Changing a minibinder against a Microbulbifer transcriptional regulator

The target is a transcriptional regulator from Microbulbifer, or possibly one domain of it.

Target sequence: MRLAICMMLAKYEEISFSRFKNQLQATDGHLVAQLRRLDERGYIARRKDFVERKPIACYHLTGAGREALHKHLQPLQPLISSAS

Starting binder sequence: GNIVLEEVDVYRKDSTEPIEEFEAEIDLDNPGESAVAAVVERLGLDESDVESARYDSDSGPGVQVVLKDGDWAYVWLDHPADVNYPEVIYPRQ

Predicted complex (target, then binder):
Amino acid sequence: MRLAICMMLAKYEEISFSRFKNQLQATDGHLVAQLRRLDERGYIARRKDFVERKPIACYHLTGAGREALHKHLQPLQPLISSAS
Amino acid sequence: GNIVLEEVDVYRKDSTEPIEEFEAEIDLDNPGESAVAAVVERLGLDESDVESARYDSDSGPGVQVVLKDGDWAYVWLDHPADVNYPEVIYPRQ
Repeated sequence: MRLAICMMLAKYEEISFSRFKNQLQATDGHLVAQLRRLDERGYIARRKDFVERKPIACYHLTGAGREALHKHLQPLQPLISSAS
Repeated sequence: GNIVLEEVDVYRKDSTEPIEEFEAEIDLDNPGESAVAAVVERLGLDESDVESARYDSDSGPGVQVVLKDGDWAYVWLDHPADVNYPEVIYPRQ
């Protein structure tokens, strides 16, 4: 799940908690645990926003998170299309 | 343990920005009731001042506590907890 979270953030730049839930079909507790682990490692950061009279949590990759993802994906580069 | 610090944001009825932000001790074995208790204690209120409180999983997850004057608080639940939250915490069913 943590790799999927990072891949989504690399593609879309910023994603809300509810979008992660919907796309990953995860329970609140499981998703919170995964996001918290990524945050504790400094790979993601949370931003609070307010939309239609409701607070929302949004997430993005940090510079360290982008670097870690890039290093993780380097051995796979020959198998992936060259789009970057 | 079962007790963690969670972020709390307090809003005026018609505001889109919090008028107060603080941290509160939340019991993960009973996050709904401890969230209500923390809000009323911080604001100098009691449970009779609470219009409703419910678990919210769209924002956050969190507990939304609505007061009878229309002001409200959001207690963020940023630690993994039991997934069987009651939808309605207050008024008690």

All structures and shifts in binding described here are computed predictions, not measurements.

1. Judge the S15E+T16K variant: does binding to the target drop? No, it is predicted to hold steady. In this binder loop, position 15 only grazes the target's F50 as either serine or glutamate, and lysine at 16 rests against F50 as threonine did. The new charges find no partners. The starting design remains the reference, the best design so far, on which each variant is built and against which it is judged.

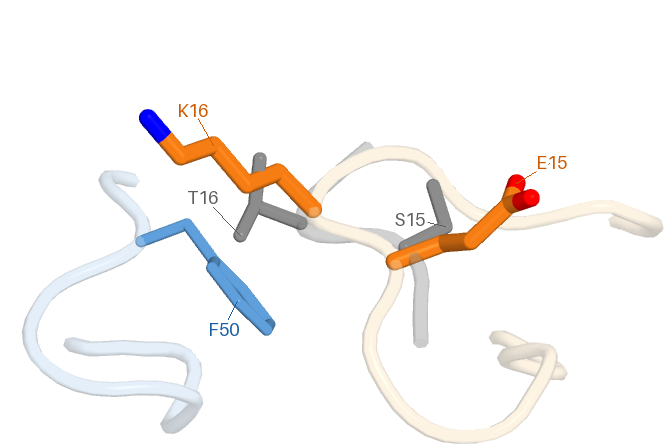
S15E+T16K beside the target's F50, with old side chains in gray, new ones in orange and target residues in blue. Each close-up shows one of several predicted models, with close polar atoms joined by dashes; some don't hold up in repeat predictions, and the text doesn't count them.

2. Does Y55F+D56E weaken binding? No, predicted binding looks unaffected. Neither strand position has a steady contact with the target before or after, and the changes preserve an aromatic ring and a negative charge. Elsewhere, the binder's S59 gains packing against the target's I56, while the binder's D14 loses its salt bridge to the target's R53. The reference stays as it is.

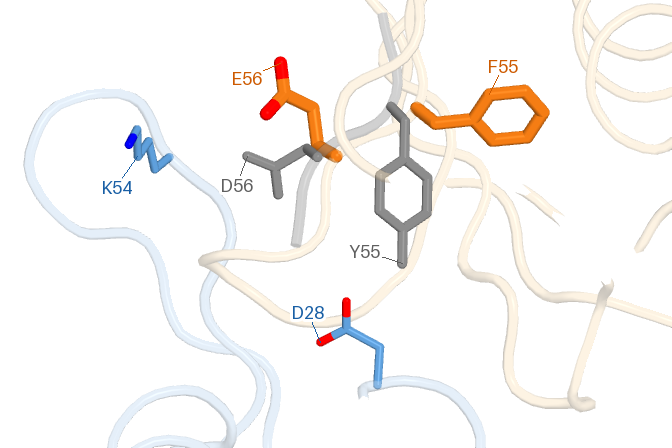
Y55F+D56E, shown with the target's D28 and K54.

3. What consequence does H79A have for binding to the target? Predicted binding becomes weaker. The binder's H79 sits in a loop, where it lies against the target's helical residue R36 and hydrogen bonds to it. Alanine has no polar side chain and little surface to pack, which may explain the loss, though the variant cannot be placed on the target with confidence.

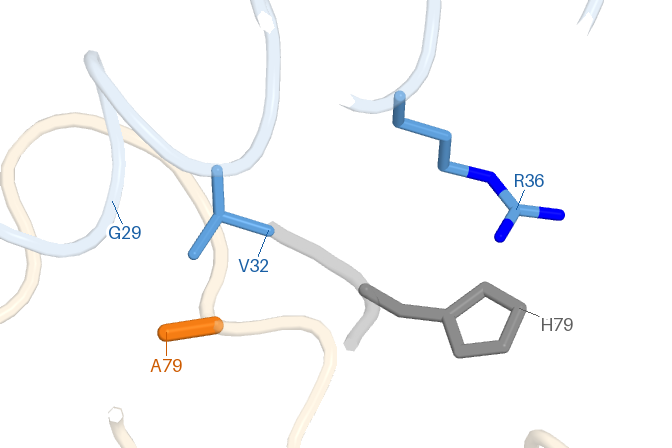
H79A laid onto the reference's pose, near the target's G29, V32 and R36.

4. Judge the H79W variant: does binding drop? Yes, it is predicted to drop. Tryptophan offers a larger ring system than histidine, yet the variant has no reliable binding pose. Since shrinking and enlarging the residue both hurt, the spot beside the target's R36 seems to suit histidine's particular shape and hydrogen bonding.

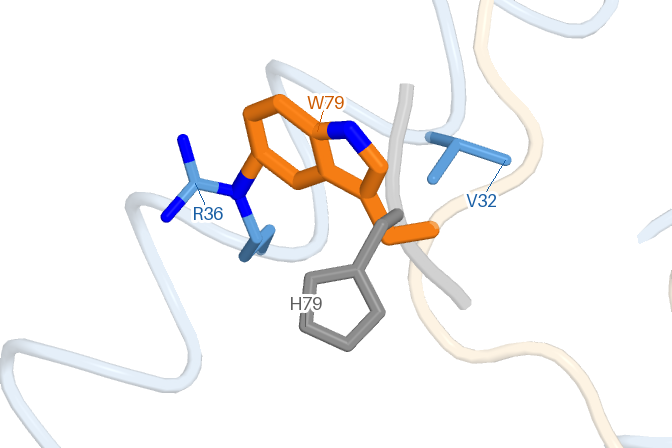
H79W next to the target's V32 and R36.

5. Does S59I weaken binding? Yes, in the prediction it does. The binder's loop residue S59 packs against the target's P55, hydrogen bonds to that proline's backbone, and pairs backbone to backbone with the target's A57. With isoleucine, the arrangement of the complex is uncertain. A bulky, branched side chain plausibly keeps the loop from lying close to the target strand.

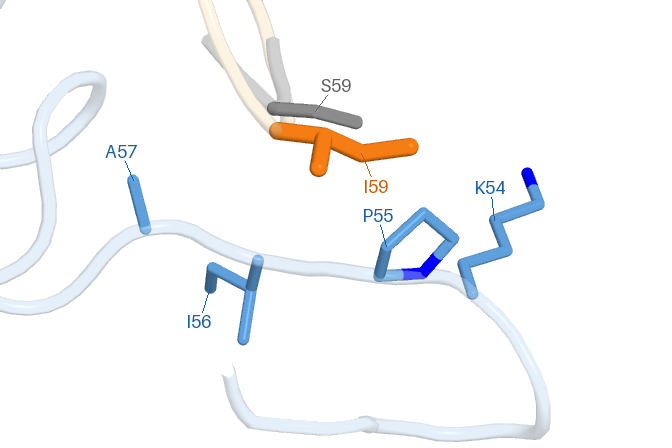
S59I alongside the target's K54, P55, I56 and A57.

6. What does R54H do to binding? Nothing apparent; modelled binding is about the same. This binder strand position makes no lasting contact with the target as arginine or as histidine, so the long, positively charged side chain seems dispensable here. The change is not carried forward.

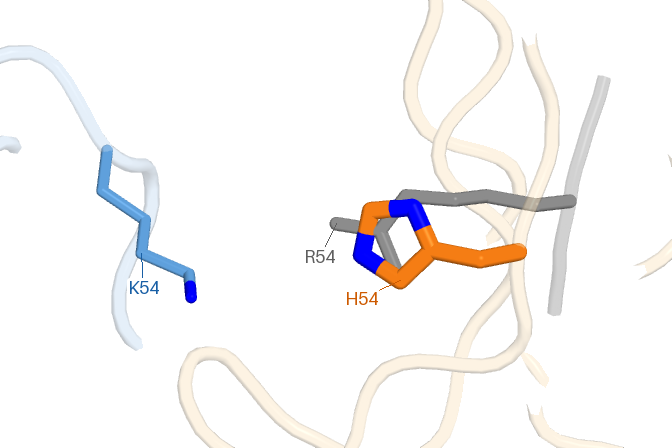
The binder's R54H change, shown with the target's K54.

7. Judge the G60P+H79G variant: does binding drop? Yes, predicted binding drops sharply. In the reference, the binder's G60 just brushes the target's F17, and its H79 holds the target's R36. The variant has no dependable pose. Proline restricts one loop's backbone and removes an amide hydrogen, while glycine strips the histidine side chain from another loop. Either could do harm, and their shares cannot be separated.

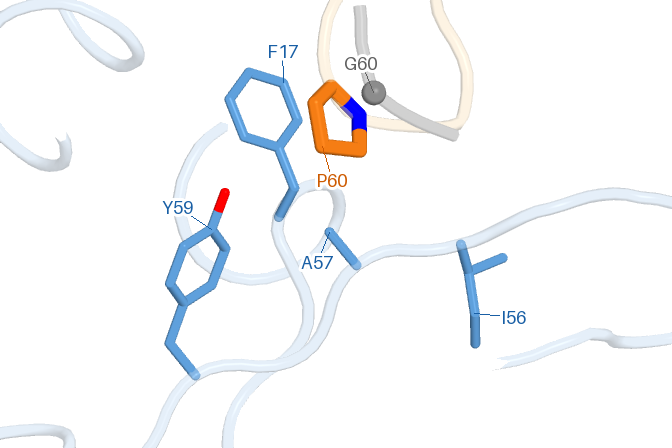
G60P among the target's F17, I56, A57 and Y59.

8. Does R54Y+Y55I weaken binding? Yes, it is expected to. Neither of these binder strand residues steadily touches the target in the reference, and the variant's placement is uncertain, so contacts do not explain the result. Position 55 tolerated phenylalanine earlier, which makes the loss of its ring a suspect, but R54Y could also contribute.

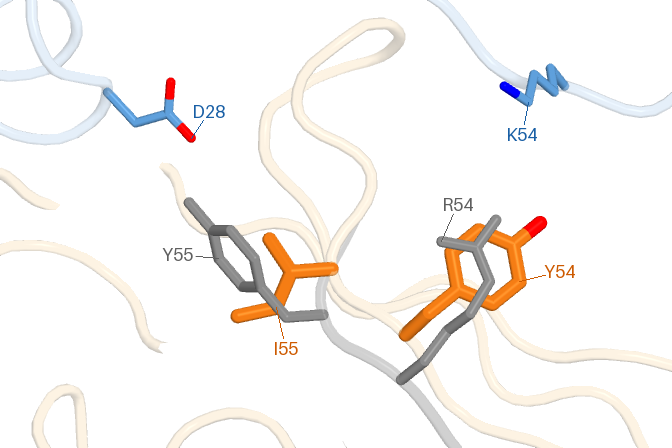
R54Y+Y55I with the target's D28 and K54.

9. What consequence does Y55L have for binding? Computed binding becomes weaker. Here binder position 55 changes alone, and the complex again lacks a trustworthy pose, although the tyrosine has no steady target contact to lose. Leucine is hydrophobic but neither flat nor aromatic. Perhaps a ring helps support this strand and the binding loop that follows it.

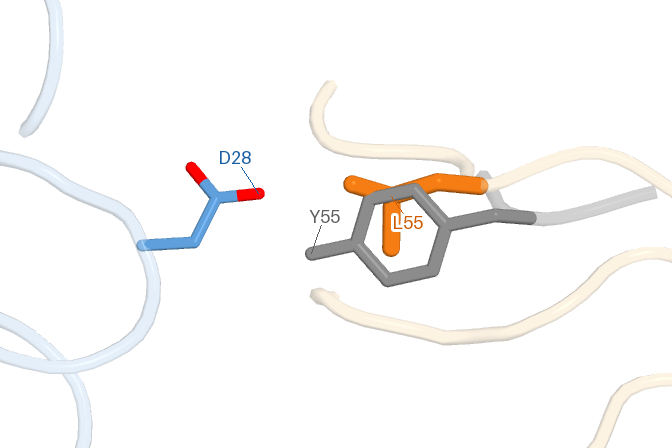
Y55L near the target's D28.

10. Judge the S15Q variant: does binding drop? No, it holds steady in the prediction. Glutamine, like serine and glutamate before it, only skims the target's F50. This binder loop position appears to lie at the rim of the interface, where a longer polar side chain adds little. The starting design is still the reference.

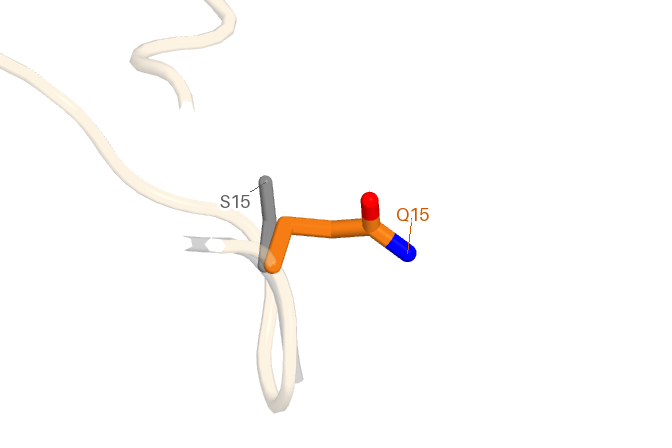
S15Q on the binder, with no target residue close enough to be drawn.

11. Does H79Q weaken binding? Yes, modelled binding falls. Glutamine can form hydrogen bonds and is close to histidine in size, but it yields no convincing pose to replace the one with histidine against the target's R36. Taken with alanine and tryptophan, this suggests that polarity alone is not enough and that the compact ring matters.

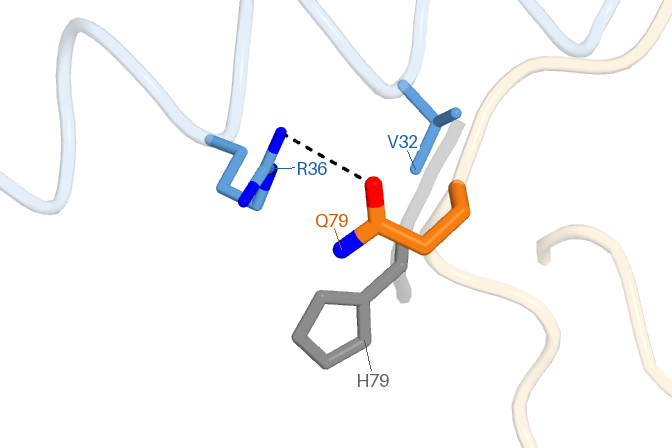
H79Q beside the target's V32 and R36.

12. What consequence does S59G have for binding to the target? Predicted binding becomes stronger. Glycine gives up serine's hydrogen bond and packing with the target's P55 but keeps the backbone bond to the target's A57. Next door, the binder's D58 switches its salt bridge from the target's K54 to K21 and settles against the target's S18. Having no side chain probably lets position 59 fit a tight space and frees the loop to adjust. This variant becomes the reference.

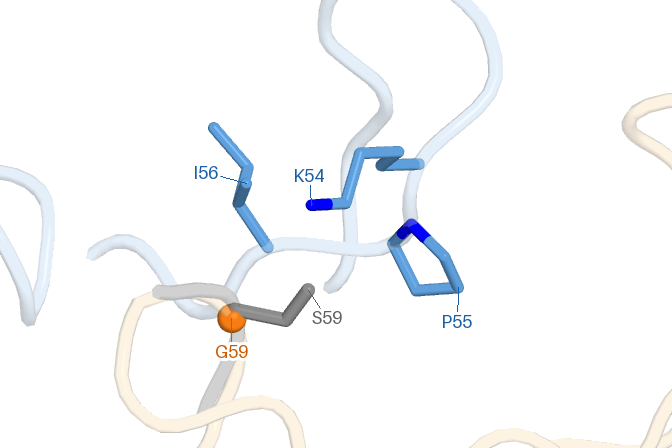
S59G alongside the target's K54, P55 and I56.

13. Judge the Y74M+L77W variant: does binding drop? Yes, it is predicted to drop steeply. Methionine at strand position 74 still meets the target's P55, and tryptophan at loop position 77 hardly reaches the target's V32, much like leucine. Elsewhere, the binder's D58 loses its salt bridge to the target's K21, and the binder's P61 leaves V32. New packing of the binder's Y55 on the target's D28 and a backbone bond from the binder's G60 to the target's A57 apparently do not compensate. The binder may sit differently, but neither change can be singled out.

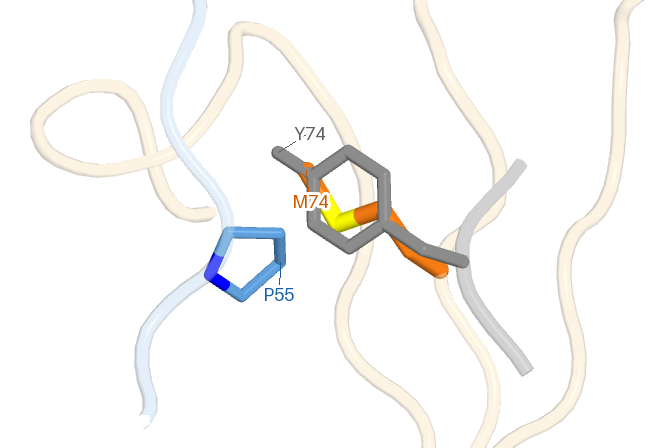
Y74M next to the target's P55.

14. Does G59D weaken binding? Yes, and by a large margin in the prediction. Glycine bonds through its backbone to the target's A57, whereas the aspartate variant cannot be reliably positioned. Even with the target's K54 nearby, a negative charge brings no benefit. Glycine leads serine, and both isoleucine and aspartate hurt, which points to a shortage of room along this target strand.

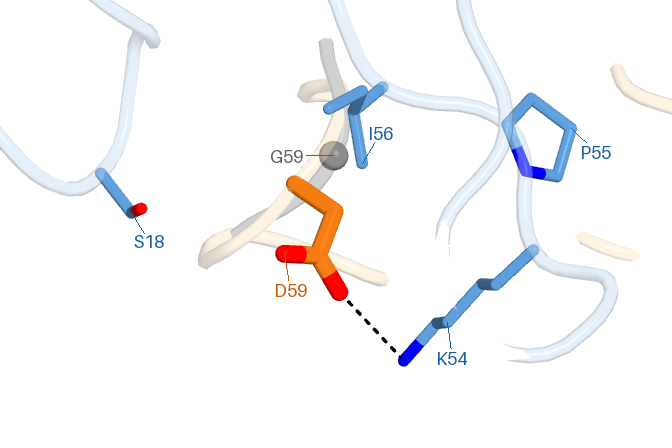
G59D with the target's S18, K54, P55 and I56.

15. How does W72F+L77I affect binding? Modelled binding becomes stronger. On the binder strand, phenylalanine covers the target's F50 and P55 as tryptophan did, while isoleucine in the loop stays at the fringe of the target's V32. The binder's Y55 also comes to rest on the target's D28. A smaller ring seems sufficient for this hydrophobic patch, but the contacts do not reveal which change brings the gain. Both join S59G in the new reference.

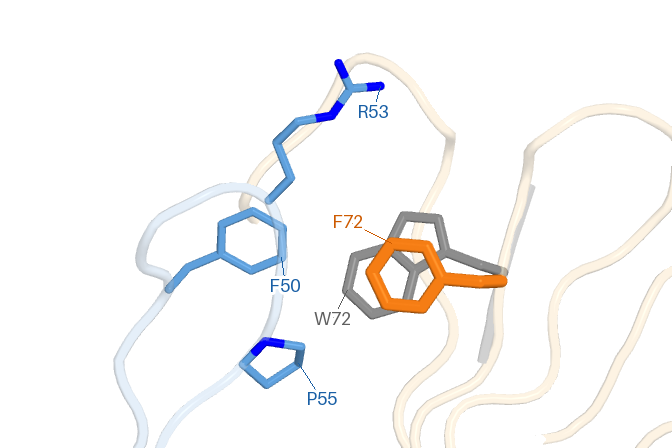
W72F near the target's F50, R53 and P55.

16. Judge the D78R variant: does binding drop? No, predicted binding climbs. Aspartate in this binder loop forms salt bridges with the target's R36 and R46, plus a backbone hydrogen bond to R36. Arginine trades these for a salt bridge to the target's D39 and packing against R46, despite their like charges. The binder's P80 also gains contact with the target's G29. Arginine's reach and flat, stackable end group may outweigh the repulsion. D78R is carried into the reference.

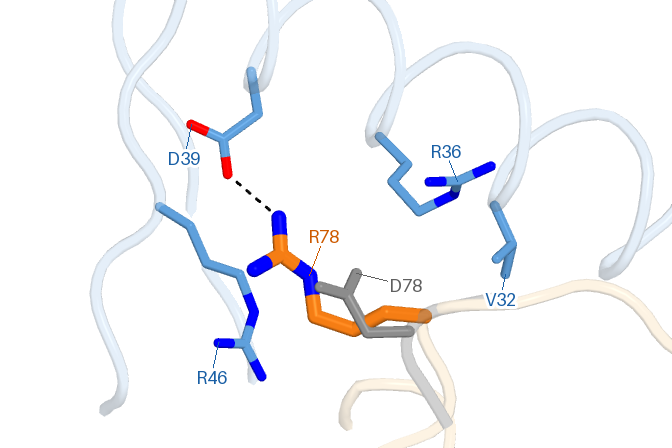
D78R among the target's V32, R36, D39 and R46.

17. Does Y11T+P80I weaken binding? Yes, computed binding is much weaker. In the reference, the binder's strand residue Y11 lies on the target's F50 and P55, and its loop residue P80 fits against G29 and A33 of a target helix. No clear pose emerges for the variant. Threonine removes a broad aromatic surface, and isoleucine replaces a compact, rigid residue with a bulkier one, so either patch, or both, could be disrupted.

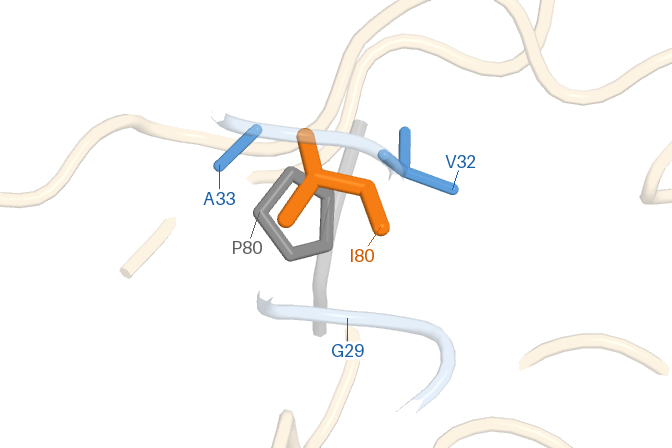
P80I beside the target's G29, V32 and A33.

18. What consequence does Y55Q have for binding? Predicted binding becomes far weaker. In the current reference, the binder's Y55 hydrogen bonds to the target's D28, which glutamine scarcely reaches. The adjoining binder loop suffers too: S57 loses a hydrogen bond to the target's K21, and D58 no longer rests on the target's S18. Since leucine also hurt while phenylalanine was tolerated, the ring may matter for positioning this loop, beyond any bond its hydroxyl makes.

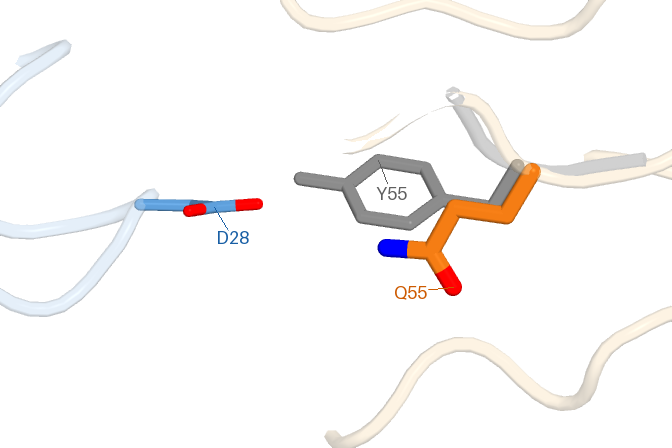
Y55Q next to the target's D28.

19. Judge the E7A variant: does binding drop? Yes, it is expected to drop. From the binder's first strand, E7 forms salt bridges with the target's R46 and K48. Alanine is short and uncharged and keeps no steady contact, so the likely cause is the loss of a negative partner for this basic patch. The reference keeps E7.

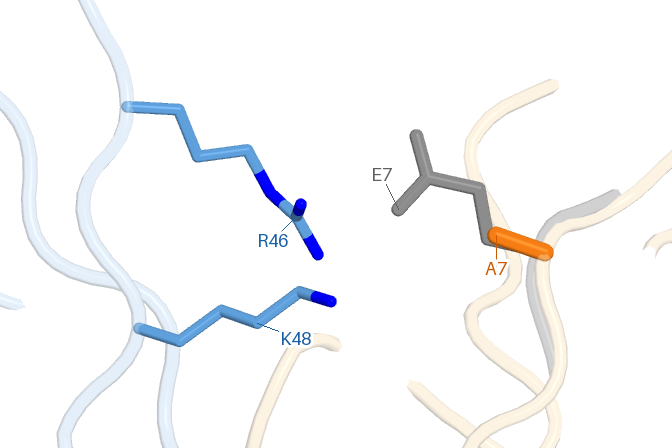
E7A with the target's R46 and K48.

The best design overall carries S59G+W72F+L77I+D78R. It is predicted to bind far better than the starting design, and its interface is modelled with confidence.

Final binder sequence: GNIVLEEVDVYRKDSTEPIEEFEAEIDLDNPGESAVAAVVERLGLDESDVESARYDSDGGPGVQVVLKDGDFAYVWIRHPADVNYPEVIYPRQ

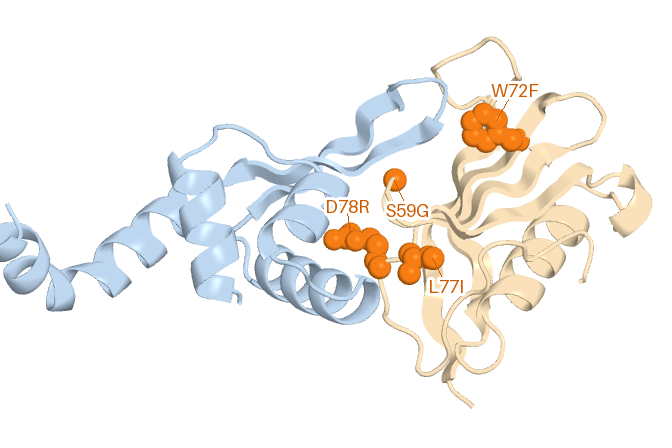
The whole final complex, with the target in pale blue, the binder in pale orange and side chains that differ from the start as orange spheres.

So what does this target want from a binder? The predictions favor a loop that lies close along the target's strand, with glycine at binder position 59 bonding backbone to backbone with the target's A57. Polar binder residues secure that stretch: D56 pairs with the target's K54, S57 and D58 engage its K21, and Y55 and S57 reach its D28. Position 55 appears to need an aromatic ring.

The favored design also covers the target's strand surface around F50 and P55 with aromatic side chains, namely the binder's Y11, F72, Y74 and W76, and meets the basic patch at the target's R46 and K48 with the acidic E7 and D9. Against the target's helices, the predictions favor histidine at binder position 79 for the target's R36, and arginine at 78 for its D39. Compact prolines complete the fit, with the binder's P61 on the target's F17 and V32, and the binder's P80 on its G29 and A33.

The predictions argue against bulky or acidic side chains at binder position 59, nonaromatic residues at 55, replacing H79 and removing the charge at 7. They also strongly disfavor G60P+H79G, Y74M+L77W and Y11T+P80I, although those verdicts apply to the pairs. Binder positions 15 and 54 look more forgiving, but nothing tried there improves predicted binding.